# Fitting a helical minibinder to an ArsR family regulator

The site on this target, an ArsR family transcriptional regulator from Gammaproteobacteria, posed a problem of mixed chemistry. Its helices presented leucine, methionine, alanine and phenylalanine alongside charged side chains, so a binder had to cover nonpolar surface while leaving polar groups with either water or a partner.

Target sequence: MQQTEIEIKDMLARASEASVFLKALSNENRLIILCNLLQDELSVGALNERVLLSQSALSQHLAVLRKDGLVTTRRDSQTIFYSIADPRVKELIQTLHDLFCAD

Starting minibinder, 74 residues: SISARALDLFARYFTRAARRAAESGGSFDLDEFIDDIFDEAEEDGELEFLPSPRDSRNARRLFRAIFRRFFGRR

This is the structural model for those sequences.
Amino acid sequence: MQQTEIEIKDMLARASEASVFLKALSNENRLIILCNLLQDELSVGALNERVLLSQSALSQHLAVLRKDGLVTTRRDSQTIFYSIADPRVKELIQTLHDLFCAD
Amino acid sequence: SISARALDLFARYFTRAARRAAESGGSFDLDEFIDDIFDEAEEDGELEFLPSPRDSRNARRLFRAIFRRFFGRR
């Protein structure tokens, strides 16, 4: 019907945006970082304790996620906390967990 | 990890499948769109990371969920 055709045109117009979003998430280390942020915000130090990355590699991945708007920061005194900023990311990570990590 | 590879697959094949769907001129069918992606990926030998039928079904469910959140309504 006409709605289906309109959705296809919208899909093509946004295909590049969707691809960038998906590519930002198609990295195992970035998925692990985001998994650790599902429940609550974490400082860089707390993330580094949970993710087996060098501090510089962790910082690079966090910079990618922040630049693409997938995480945001909050300052509390001397500490910076990261959290998931895009609700689509949180839902996607939960879906991945449910589909591939179900108990 | 299956998760990272599934997302990469979708990202790499999405635009070509969308263009083919638009060129067909018919009504859009999400299951056919997803089948088209998996058919192309299979031809390219890119489905090795999904060794079981369950993993394949879950990857399809993932693609459907992503599509609905980005583009879909109802």

Every gain, loss and tie described here, like every structure, was computed rather than measured. Each candidate was made from the best design so far, called the reference, and all edits were to the binder.

## The faces of helices 1 and 3

The candidate with F10Y and F70Y, set against the starting design, was predicted to be a weaker binder. Binder Phe10 had rested on target Leu22, which Tyr10 only grazed. Binder Tyr70 kept the backbone hydrogen bond to target Arg14 and the packing on Ala18 and Phe21, but traded Arg88 for Glu17. The whole binder also shifted. The added hydroxyls may have suited these largely nonpolar surroundings poorly, though neither edit was isolated.

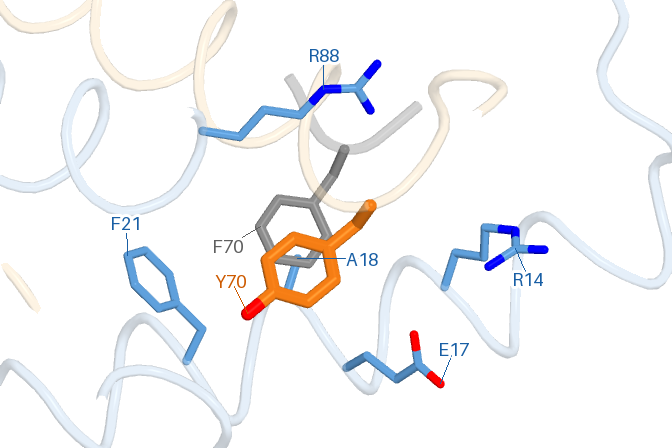
F70Y beside target Arg14, Glu17, Ala18, Phe21 and Arg88, with the old side chain gray, the new one orange and target residues blue. Each close-up shows one of several predicted models, with close polar atoms joined by dashes; the description keeps to bonds found in a majority of the models.

With A18W and F67M, the complex was expected to form less readily. Binder Ala18 and Phe67 had both leaned on target Met11. Trp18 kept that contact, hydrogen-bonded to the Met11 backbone and reached target Ala15, while Met67 found no stable partner. Binder Phe14 also left Met11, so losses around that methionine may have outweighed what the indole added.

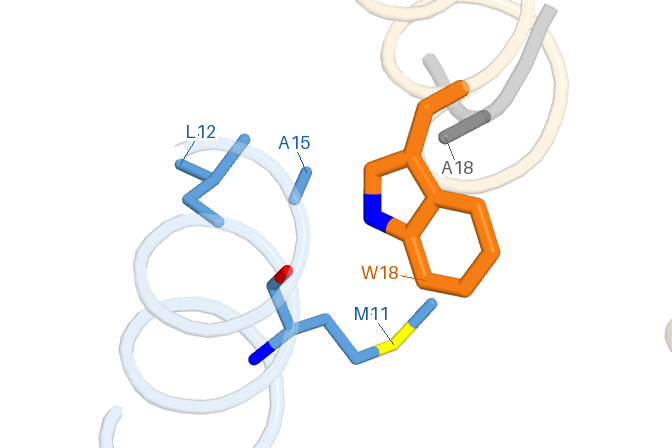
A18W with target Met11, Leu12 and Ala15.

L62Y with F71W, compared with the reference, was predicted to reduce affinity sharply. Binder Leu62 had sat against target Leu96, and binder Phe71 against target Met11 and Ala18. The candidate could not be placed reliably, so crowding by the larger rings was only a possible explanation.

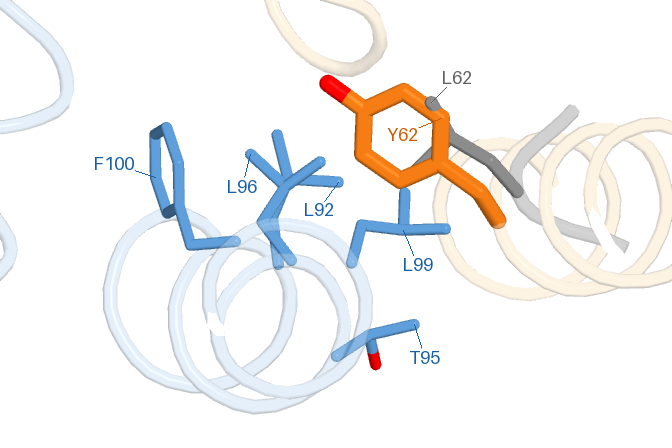
L62Y among target Leu92, Thr95, Leu96, Leu99 and Phe100.

The N58I candidate, modelled with the target, seemed no different as a binder. Binder Asn58 in helix 3 had touched target Leu99 and Phe100 and hydrogen-bonded to the Leu99 backbone. Isoleucine kept the packing without the bond, its nonpolar surface perhaps making up the difference. The edit was not kept.

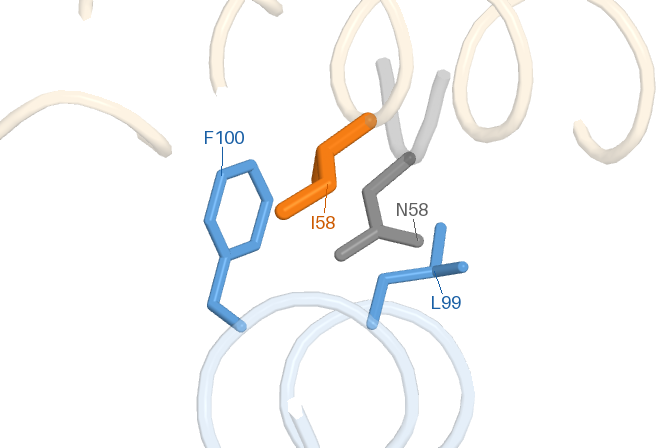
N58I next to target Leu99 and Phe100.

Predicted affinity fell steeply after L7K and A59G. Binder Leu7 in helix 1 had nestled among target Leu25, Ser26, Leu31 and Leu92, whereas binder Ala59 only brushed target Phe100. No dependable arrangement of the complex emerged. Burying a lysine charge among leucines is costly, and glycine can loosen a helix, so either edit could have contributed.

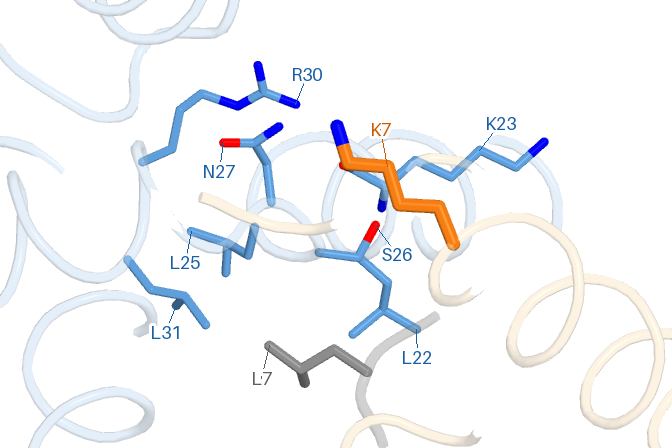
L7K, laid onto the earlier design's pose, near target Leu22, Leu25, Ser26 and Leu31.

The L7T and S27Y candidate was computed to be a much weaker binder than the reference. Its placement was also uncertain. Binder Ser27, in a loop, had hardly reached target Thr4. Threonine at binder position 7, shorter and more polar than leucine, plausibly filled the target's leucine patch poorly, although the loop edit could not be ruled out.

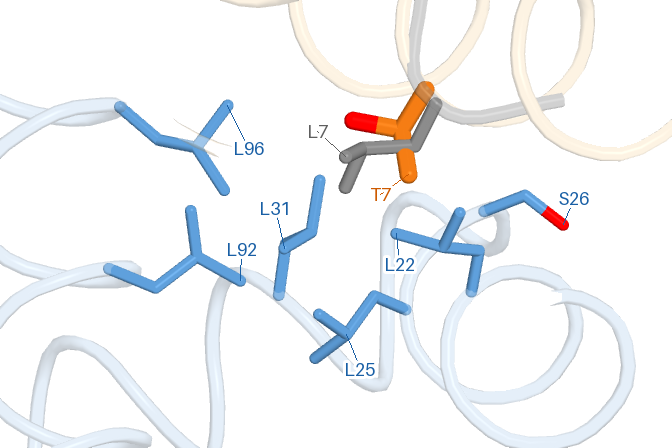
L7T with target Leu22, Leu25, Ser26, Leu31, Leu92 and Leu96.

## The C-terminal end of helix 3

With R69L, the complex was predicted to form more readily. Binder Arg69 had lain against target Glu91 and formed a salt bridge with it. Leucine gave up the charge pair, stayed against Glu91 and also met target Arg88. Exposed salt bridges often yield little because water competes for both charges. Leucine probably benefited from covering the hydrocarbon stems of these target residues, and from removing a positive charge near Arg88. This candidate became the reference.

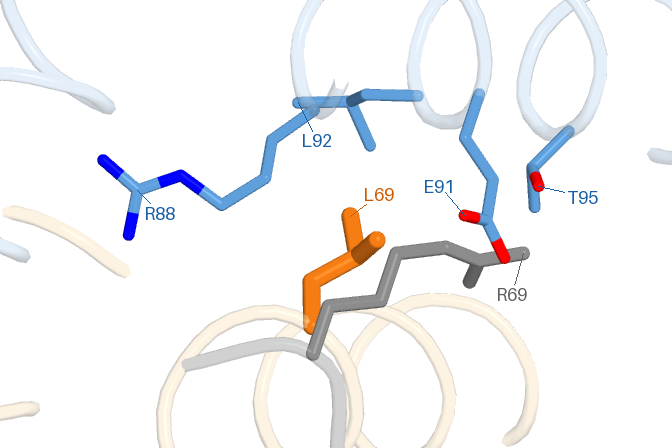
R69L beside target Arg88, Glu91, Leu92 and Thr95.

T15I with F70Y was predicted to reduce affinity relative to that reference. Binder Ile15 settled on target Ala15, which threonine had only skimmed. Binder Tyr70 retained the phenylalanine's contacts and added packing and a hydrogen bond with target Glu17, while binder Ala11 lost target Lys23. The contacts did not readily explain the decline, though the new hydrogen bond may not have repaid the cost of shedding water.

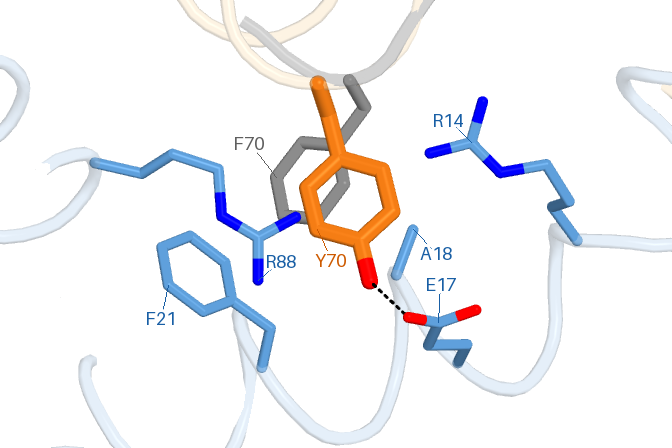
F70Y with target Arg14, Glu17, Ala18, Phe21 and Arg88.

Modelled in the complex, the F71S candidate seemed to bind about as well as the reference. Binder Phe71 had covered target Met11 and Arg14, and serine made no lasting contact. The ring therefore appeared dispensable in this background, but the reference kept it.

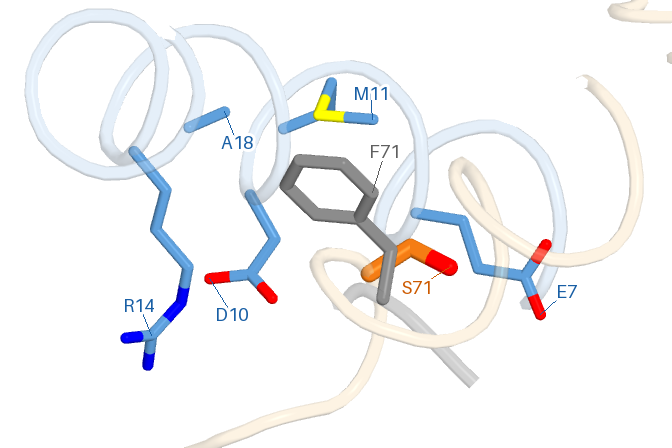
F71S near target Glu7, Asp10, Met11, Arg14 and Ala18.

## Along the target's N-terminal helix

Computed affinity rose following F14P and A22V. Binder Phe14 had contacted target Ala15 and Ala18, and proline held both while adding Ser19. Binder Val22 kept the alanine's contact with target Ile8 and exchanged Leu12 for Met11. Proline usually strains a helix, but its compact ring may have fitted closely against these small target residues. Neither edit could be credited alone, and both were carried forward.

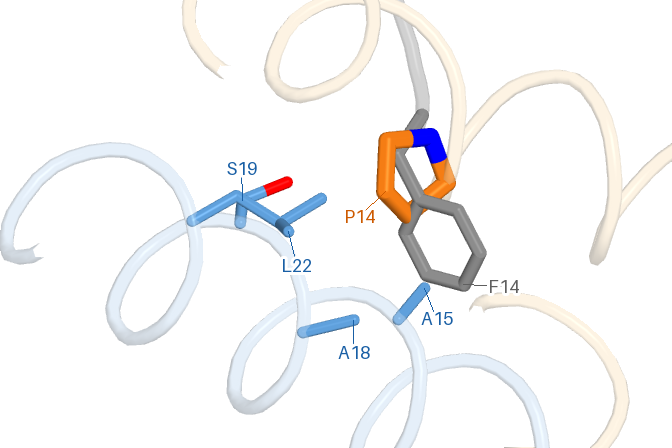
F14P against target Ala15, Ala18, Ser19 and Leu22.

The A18L and R73P candidate, set against the updated reference, was a far weaker binder in the prediction. Binder Leu18 touched target Met11 as alanine had, but binder Pro14 lost target Ala15 and Ala18. Binder Pro73 also lacked the arginine's faint contact with target Arg14. One reading was that leucine propped the helices apart a turn away from Pro14.

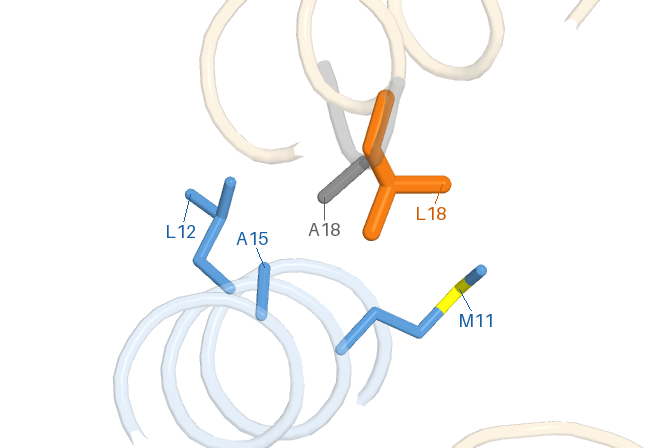
A18L with target Met11, Leu12 and Ala15.

## The target's C-terminal helix and Ser26 loop

With N58I and A65R, the complex was expected to form less readily. Binder Ile58 again gave up the hydrogen bond to the target's Leu99 backbone while staying on Leu99 and Phe100. Binder Arg65 lay against target Thr95 and hydrogen-bonded to it, where alanine had scarcely reached. This exchange of bonds did not clearly account for the loss.

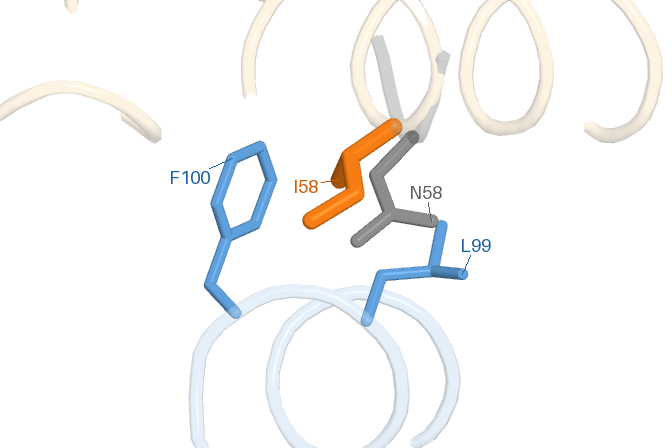
N58I beside target Leu99 and Phe100.

D8A with F67Y was predicted to enhance affinity over the reference. Binder position 8 only brushed target Ser26 before and after. Binder Tyr67 just reached target Met11, whereas Phe67 had no stable contact in this reference. Such faint contacts explained little, although alanine may have steadied helix 1 or spared a charge from partial burial. Both edits joined the reference.

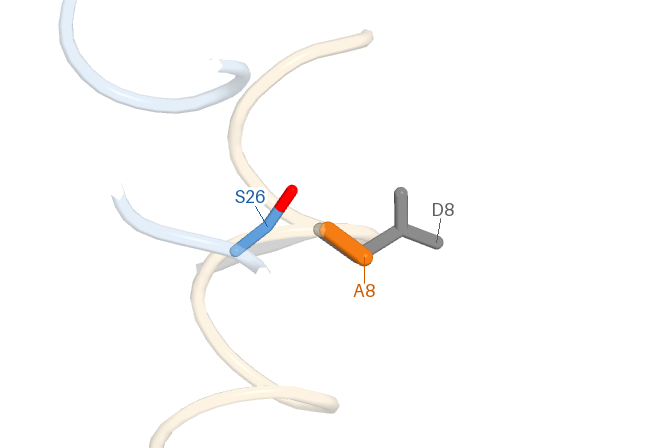
D8A next to target Ser26.

The candidate with A4V and V22A, modelled with the target, seemed an equivalent binder. Binder Ala4 had met target Asn27, and valine extended to Ser26 and Glu28 as well. Returning binder position 22 to alanine kept target Ile8 but released Met11. The effects may have cancelled or both been small, and neither edit was kept.

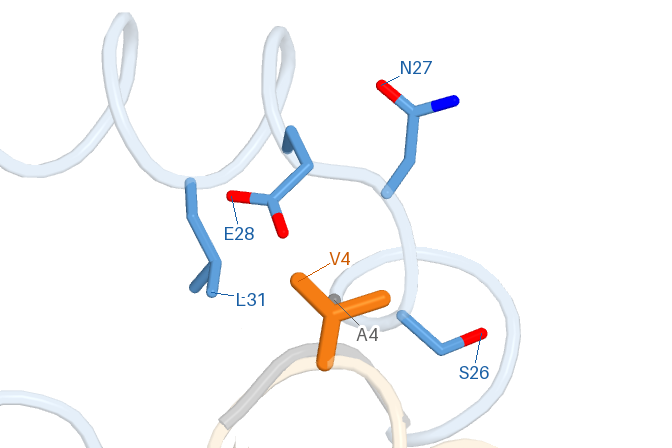
A4V with target Ser26, Asn27, Glu28 and Leu31.

## Around target Met11 and Thr95

Predicted affinity dropped greatly after A18L and A21L. Binder Leu18 reached target Leu12 in addition to Met11, while binder Leu21 lost the alanine's slight contact with Met11. Binder Pro14 came away from target Ala15, Ala18 and Ser19, again suggesting that added bulk had held helix 1 off this surface.

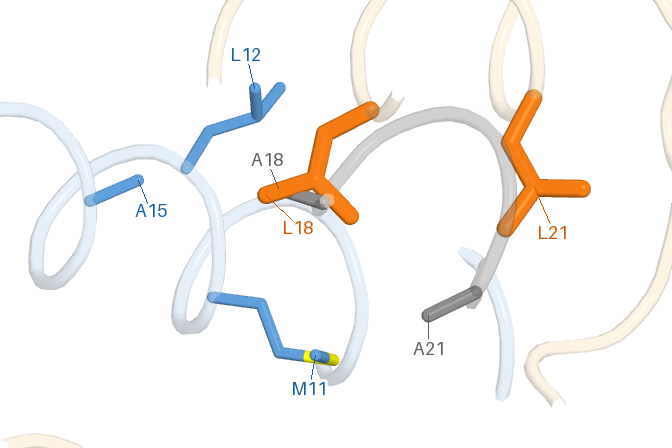
A18L and A21L near target Met11, Leu12 and Ala15.

The L62G and F71T candidate was computed to bind much more weakly than the reference. Binder Leu62 had fitted against target Leu96 and Leu99, and glycine only grazed Leu99. Binder Thr71 lost the ring's packing on target Met11, Arg14 and Ala15 and the backbone hydrogen bond to Arg14, which it now merely skimmed. The earlier tolerance of F71S pointed toward L62G, but Phe71 was more engaged in this reference, so both could have mattered.

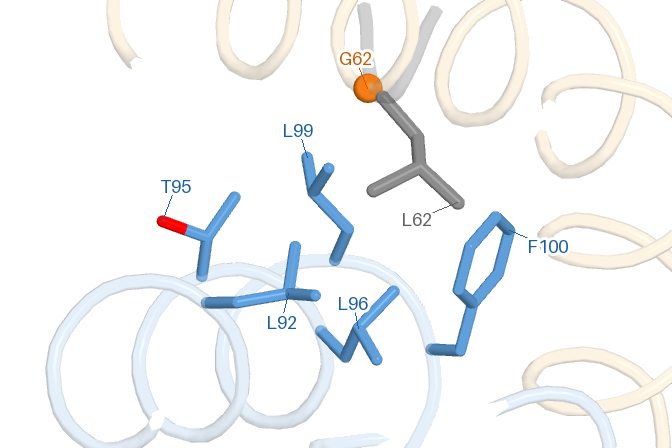
L62G among target Leu92, Thr95, Leu96, Leu99 and Phe100.

With A18L and P51R, the complex was predicted to form far less readily. Binder loop position 51 had no persistent target contact with either side chain. Binder Leu18 stayed on target Met11, and binder Pro14 again lost target Ala15, Ala18 and Ser19. Pro14 had now lost contacts whichever edit accompanied A18L, making the leucine the likely cause.

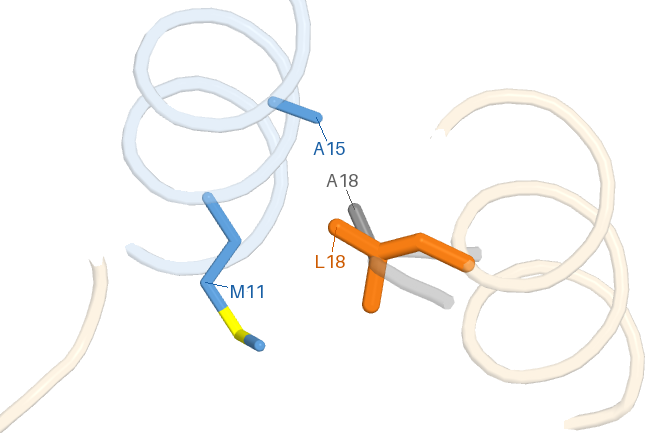
A18L beside target Met11 and Ala15.

A65R alone was predicted to preserve affinity. Where binder Ala65 had hardly met target Thr95, arginine lay along Thr95 and Glu91 and formed a salt bridge with the glutamate. As at binder position 69, pairing a charge with target Glu91 brought no evident advantage, and the reference stood.

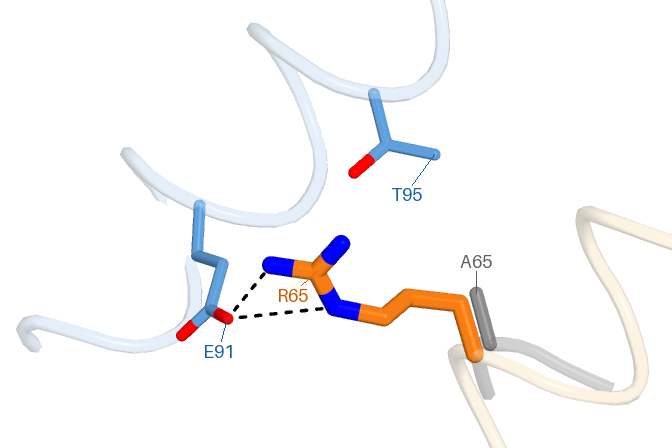
A65R with target Glu91 and Thr95.

## The assembled interface

The best design carried R69L, F14P, A22V, D8A and F67Y. It was predicted to be far better than the start, and its interface was modelled with confidence.

Final sequence: SISARALALFARYPTRAARRAVESGGSFDLDEFIDDIFDEAEEDGELEFLPSPRDSRNARRLFRAIYRLFFGRR

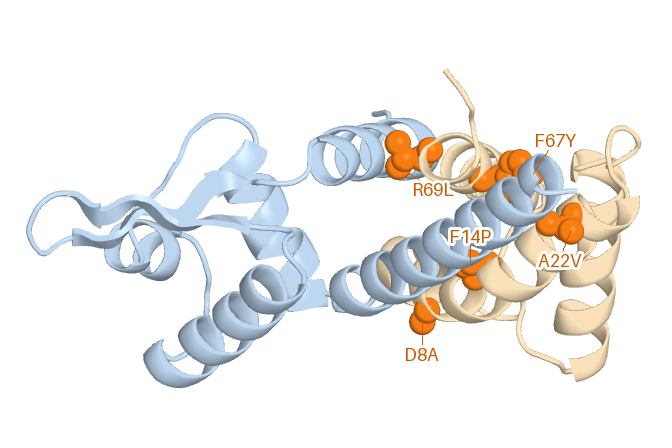
The whole final complex, with the target pale blue, the binder pale orange and side chains that differ from the start as orange spheres.

The predictions favored a mostly nonpolar binder face with closely matched side chains. Binder Leu7 covered target Leu25, Ser26 and Leu31, binder Leu62 met target Leu96 and Leu99, and the unedited binder Ile66 bridged target Leu22 and Leu92. Binder Phe70 lay on target Glu17, Ala18, Phe21 and Arg88. At binder position 69, leucine was preferred to arginine against target Arg88 and Glu91, the only gain traced to a single edit.

Along the target's N-terminal helix, the predictions favored compact binder residues: Ala18, with Pro14 and Val22 introduced as a pair. Binder Ala8 and Tyr67 were likewise favored together, for less obvious reasons. Binder positions 58, 65 and 71 each tolerated a single edit without benefit.

What the predictions disfavored came from paired edits and was therefore less certain: lysine or threonine at binder position 7, glycine or tyrosine at 62, tyrosine at 70, and leucine or tryptophan at 18. Overall, they favored preserving close nonpolar packing over adding hydrogen bonds or salt bridges around it.